The binder covers a surface of a DinB family protein from Bacteroidota where aromatic and aliphatic side chains lie beside a stretch rich in lysine and arginine. The binder itself is a 66-residue minibinder with two helices joined by a loop.

Target sequence: MDNRITHWQSRLDRVSRSVEDEFGKLDVSSLNWKPNAEAWSIGQNLDHLITLNRTYFPILEATLAGTQSLPWTARLKPIRKFFGRMILKSVLPDRKRKIKTFVVWEPTESSLPESIVQRFLDHQKELWVRLETVLPLLDSGKVIPSPASGVIVYNLEDFFEIVVTHEERHLNQAREVLALHQQEAVGA

Starting binder: SMAEEEFQEALREFREVARESVREIDNNPDLSPEEKARAKREVFEPFAILQRQFERYDEEEEALNQ

All structures here are models, and computation, not measurement, decides whether a mutation strengthens, weakens or maintains binding. Each step is built on and compared with the current lead, the best design so far. Mutated positions always belong to the binder.

Problem: In the first helix, binder E13 rests against target F82 and forms a salt bridge with target R85. What does E to P at position 13 do?

Solution: It is predicted to be harmful, and the starting design stays. The complex cannot be modelled reliably. Proline removes the charge and lacks the backbone NH that a helix needs, and either could matter.

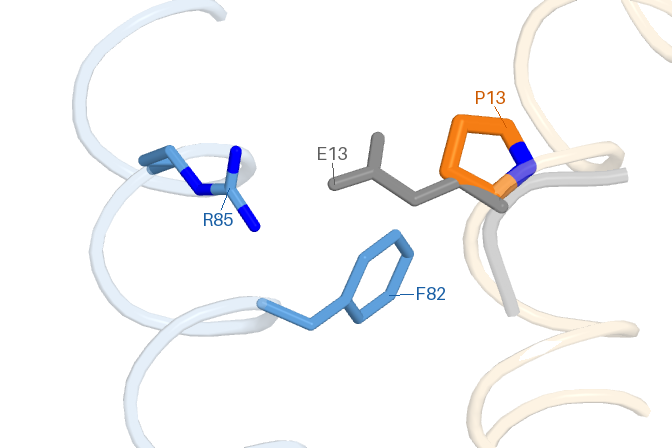
E to P at position 13 near target F82 and R85, with the old side chain gray, the new one orange and target residues blue. Here and below, any dashes link polar atoms that lie close in one sampled model; some don't hold up in repeat predictions, and the text doesn't count them.

Problem: What about E to A at position 13, replacing the same glutamate beside target F82 and R85?

Solution: This too is predicted to be harmful and is dropped, again without a dependable binding arrangement. Alanine suits helices, so the likelier common cause is the loss of glutamate's reach and charge.

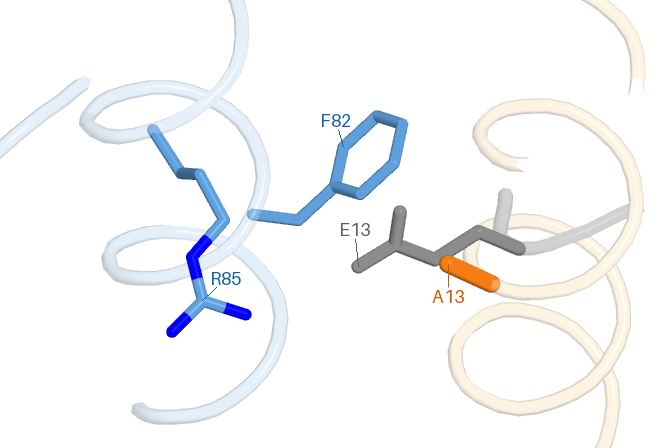
E to A at position 13, with target F82 and R85.

Problem: In the second helix, binder E42 lies against target P71 and V151 and hydrogen-bonds to the backbone of target W72. How does E to I at position 42 fare?

Solution: The prediction is that it is harmful, so E42 stays. No trustworthy pose emerges. Isoleucine could suit the nonpolar neighbors, but its side chain cannot hydrogen-bond, which may be the trouble.

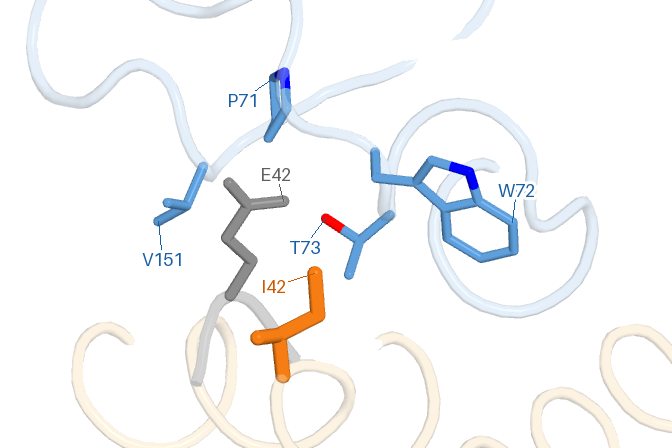
E to I at position 42, with target P71, W72, T73 and V151.

Problem: Binder L31, in the loop, touches target W72, while binder P46, in the second helix, touches target F83 and V151. What follows from L to F at position 31 with P to S at position 46?

Solution: The pair is predicted to be harmful and is discarded. With the binder's placement uncertain, neither mutation can be singled out. Phenylalanine may crowd the loop, or serine may be too polar for its surroundings.

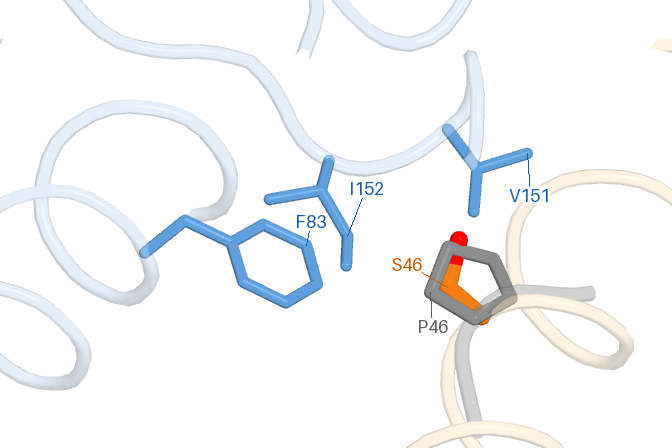
P to S at position 46, with target F83, V151 and I152.

Problem: Binder E60, late in the second helix, leans on target K100 and pairs with its charge. What is the effect of E to D at position 60?

Solution: It is predicted to be harmless but brings no clear gain, so the lead is unchanged. Aspartate keeps both the packing and the salt bridge, presumably because a flexible lysine can reach the shorter acid.

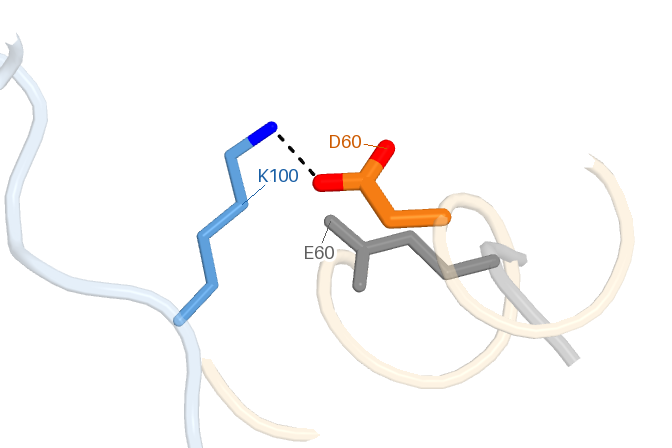
E to D at position 60 beside target K100, with the old binder laid onto the new pose.

Problem: Binder P46 sits against target F83 and V151. How does P to A at position 46 turn out?

Solution: It is predicted to be helpful and enters the current lead. Alanine keeps the same partners. Elsewhere, binder F14 reaches target I79, binder E20 reaches target P78, and binder E42 hydrogen-bonds to the backbone of target T73, which binder V43 no longer touches. Alanine probably relaxes the helix while remaining small and nonpolar, as serine is not.

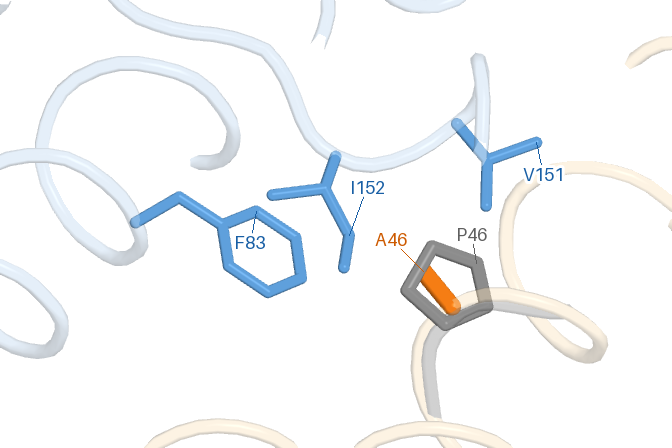
P to A at position 46, with target F83, V151 and I152.

Problem: In the current lead, binder E6 in the first helix forms a salt bridge with target R97, and binder Y57 in the second grazes target K98. What comes of E to P at position 6 with Y to F at position 57?

Solution: Together they are predicted to be harmful, and neither is kept. Binder P6 only brushes target R97, while binder F57 settles on target K100. Binder E42 trades target V151 for W72, and binder I49 picks up target V151. The lost salt bridge and a proline in a helix are plausible costs, though neither is isolated.

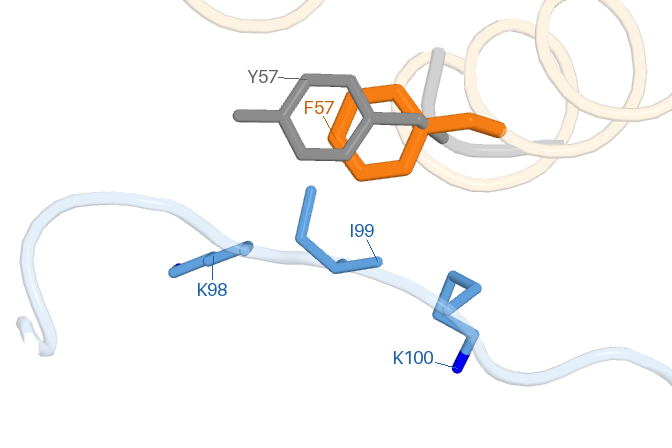
Y to F at position 57, with target K98, I99 and K100.

Problem: Binder E24, late in the first helix, lies on target L76. What does E to L at position 24 bring?

Solution: Predicted to be helpful, it is carried forward. Leucine touches target P78 as well as L76. Binder V17 adds contact with target F82, and binder E42 with target W72 and T73. A hydrocarbon side chain likely suits this nonpolar patch better than a carboxylate, which prefers water.

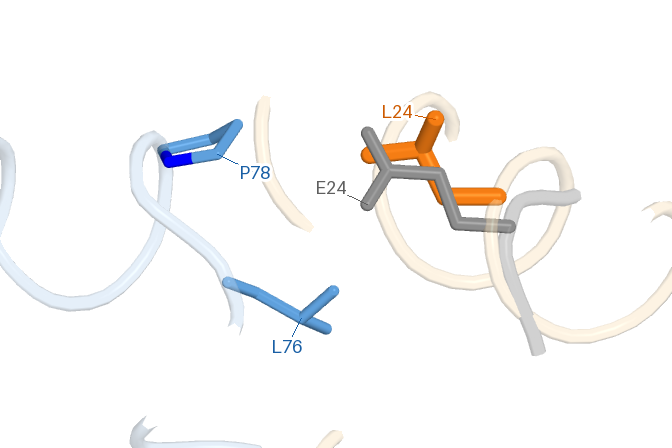
E to L at position 24, with target L76 and P78.

Problem: Binder S1, at the N-terminus, has no lasting contact with the target. What happens with S to G at position 1?

Solution: The change is predicted to be harmless, and the lead stays as it is. Glycine finds no stable partner either, as might be expected at a loose chain end.

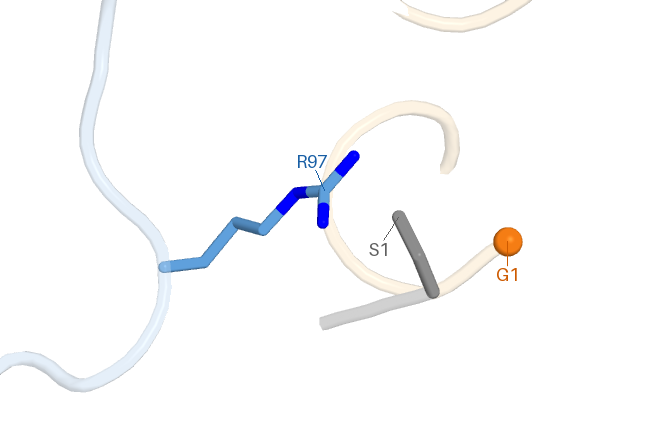
S to G at position 1, with target R97.

Problem: Binder S1 is free, binder A3 skims target R97, and binder V17 sits on target P78, I79 and F82. Binder E42 contacts target P71, W72, T73 and V151, hydrogen-bonding to W72 and T73. What results from combining S to G at position 1, A to T at position 3, V to I at position 17 and E to Q at position 42?

Solution: The set is predicted to be helpful and becomes the current lead. The binder shifts, and its G1 now hydrogen-bonds through the backbone to target K89, L92 and D94. Binder T3 meets target K96, and binder M2 settles on target M86, K89 and S90. Binder I17 keeps valine's partners. Binder Q42 retains target P71, V151 and the backbone bond to W72, but releases T73.

The shift also separates binder E6 from target R95, binder F14 from target I79, and binder L24 from target L76. The anchored N-terminus may outweigh these losses. Since glycine alone made no difference, the gain seems to need at least one of the other mutations.

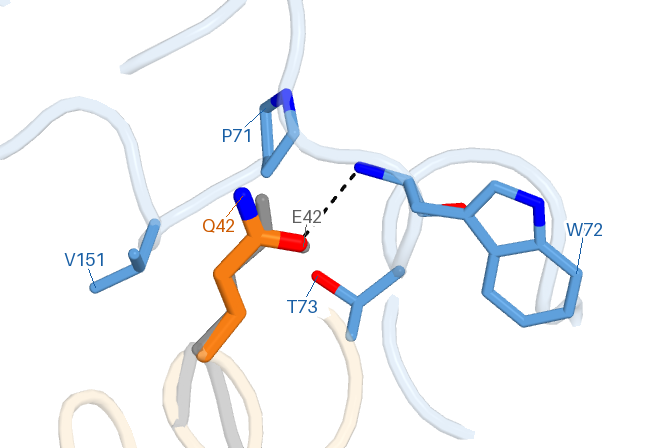
E to Q at position 42, with target P71, W72, T73 and V151.

Problem: Binder F14, in the first helix, lies against target F82 and F83, and binder L24 now hardly reaches target L76. How do F to Y at position 14 and L to F at position 24 fare?

Solution: They are predicted to be helpful, and both are kept. Tyrosine holds the same partners, while binder F24 covers target W72 and L76. The larger ring probably spans a gap that leucine leaves in the shifted pose.

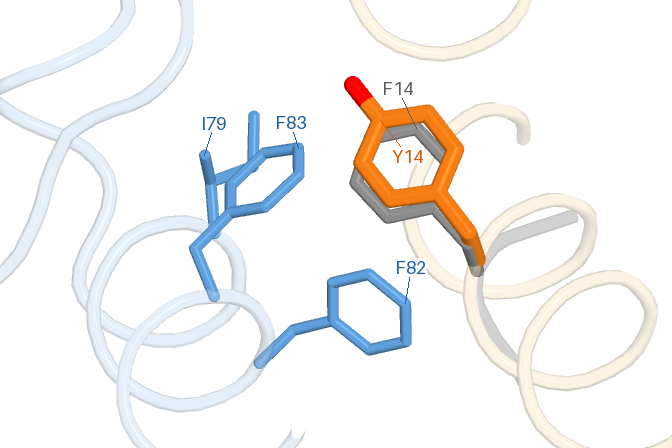
F to Y at position 14, with target I79, F82 and F83.

Problem: Binder G1 hydrogen-bonds to target K89, L92 and D94, and binder E13 still engages target F82 and R85. What do G to A at position 1 and E to G at position 13 do?

Solution: This combination is predicted to be harmful and is set aside. Binder A1 makes backbone bonds with target K89 and S90 and touches target K96, whereas binder G13 has no persistent contact. The earlier results at position 13 make the missing glutamate the likelier cause, though the rearranged terminus may contribute.

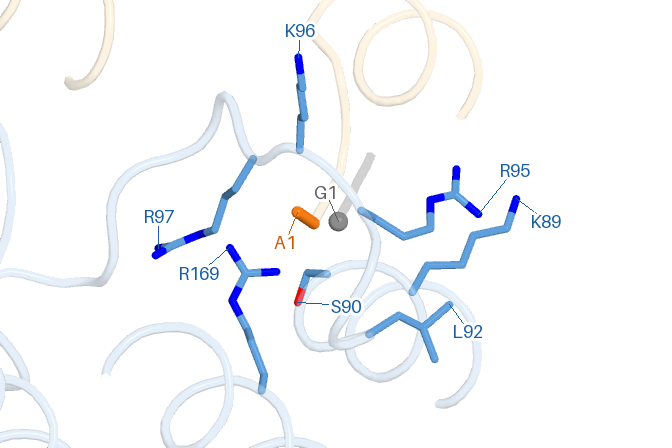
G to A at position 1, with target K89, S90, L92 and K96 among the residues drawn.

Problem: Binder Y14 rests on target F82 and F83. What does Y to F at position 14 show?

Solution: The reversal is predicted to be harmless, and tyrosine stays in the lead. Phenylalanine contacts the same rings, although binder I17 loses target I79. The hydroxyl appears dispensable, which points to binder F24 as the main source of the earlier paired gain.

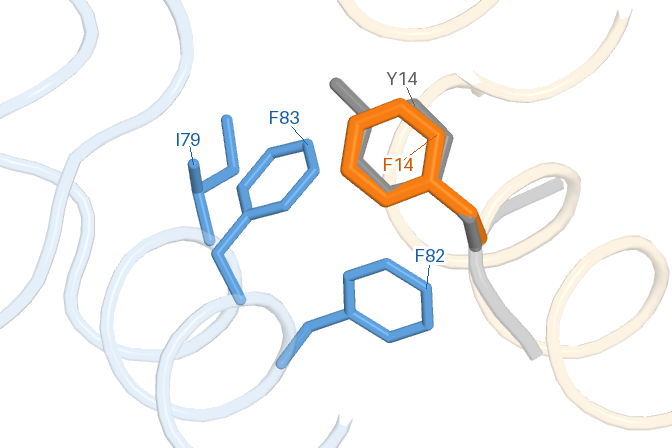
Y to F at position 14, with target I79, F82 and F83.

Problem: Binder E6 forms salt bridges with target K89 and K96, and binder Y14 touches target F82 and F83. Binder Y57 and E61, in the second helix, both lie on target R97, with E61 pairing with its charge. What about E to Y at position 6, Y to M at position 14, Y to E at position 57 and E to R at position 61?

Solution: The group is predicted to be very harmful and is not kept. Binder Y6 touches target K89 without a salt bridge, binder M14 misses target F83, and binder R61 puts a positive charge beside target R97. Binder G1 also loses its hydrogen bonds. These changes apparently outweigh new contacts, including binder E57's salt bridges with target R95 and R97 and binder F47's packing against target F82 and F83. No single mutation can be blamed.

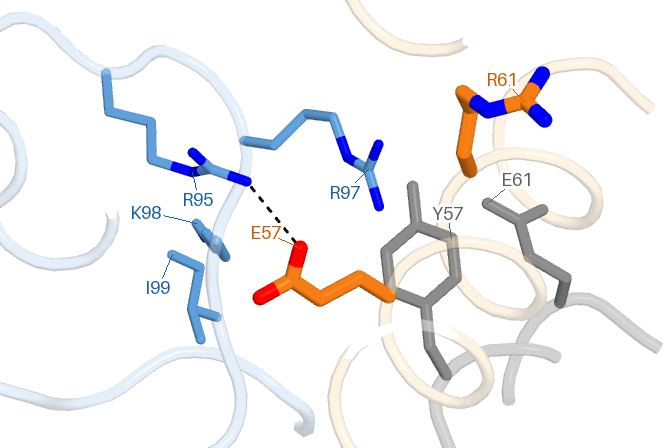
Y to E at position 57 and E to R at position 61, with target R95, R97, K98 and I99.

Problem: Binder Q42 touches target P71 and V151 and bonds to the backbone of target W72, while binder E45 lies on target V151. Binder R56 sits close to the like charge of target K100, but bonds to the backbone of target T101 and pairs with target E106. Binder E61 pairs with target R97. What follows from Q to F at position 42, E to M at position 45, R to D at position 56 and E to W at position 61?

Solution: These mutations are predicted to be severely harmful, and the lead stands. No credible complex is obtained, so there are no contacts to explain the result. Removing several polar links at once is a plausible cause, and phenylalanine at position 42, like isoleucine, offers no side-chain hydrogen bond.

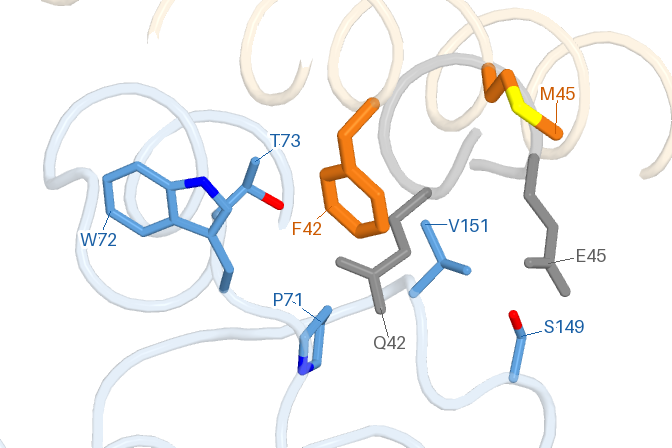
Q to F at position 42 and E to M at position 45, with target P71, W72, T73, S149 and V151.

The best design overall is the lead that acquired Y14 and F24, and it also carries G1, T3, I17, Q42 and A46. It is predicted to bind far better than the start, with a confidently modelled interface.

Final binder: GMTEEEFQEALREYREIARESVRFIDNNPDLSPEEKARAKRQVFEAFAILQRQFERYDEEEEALNQ

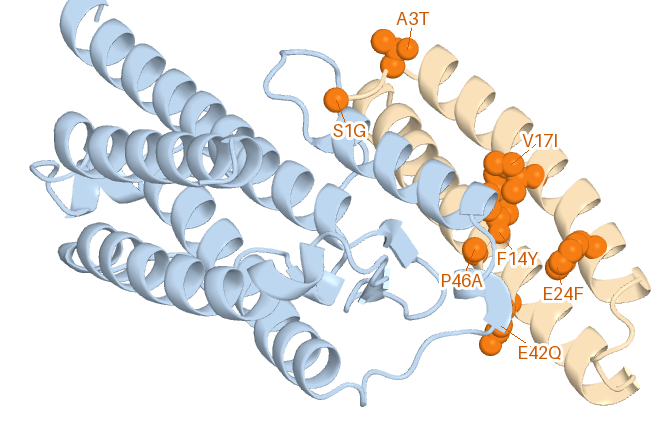
The whole final complex, with the target pale blue, the binder pale orange and side chains that differ from the start as orange spheres.

Against this target, the predictions favor nonpolar side chains over the hydrophobic patch. That means phenylalanine at binder position 24 for target W72 and L76, an aliphatic residue at 17 for target P78, I79 and F82, either tyrosine or phenylalanine at 14 for target F82 and F83, and alanine at 46 for target F83 and V151.

Around that patch, they favor glutamate at binder position 13 for target R85, a hydrogen-bonding side chain at 42 for the backbone of target W72, and either acid at 60 for target K100. Evidence from grouped mutations also supports keeping the binder's anchored N-terminus and its acids at 6 and 61, which face target K89, K96 and R97. The predictions argue against proline at the helical positions tried, purely nonpolar side chains at 42, and removing acids that pair with the target's lysines and arginines.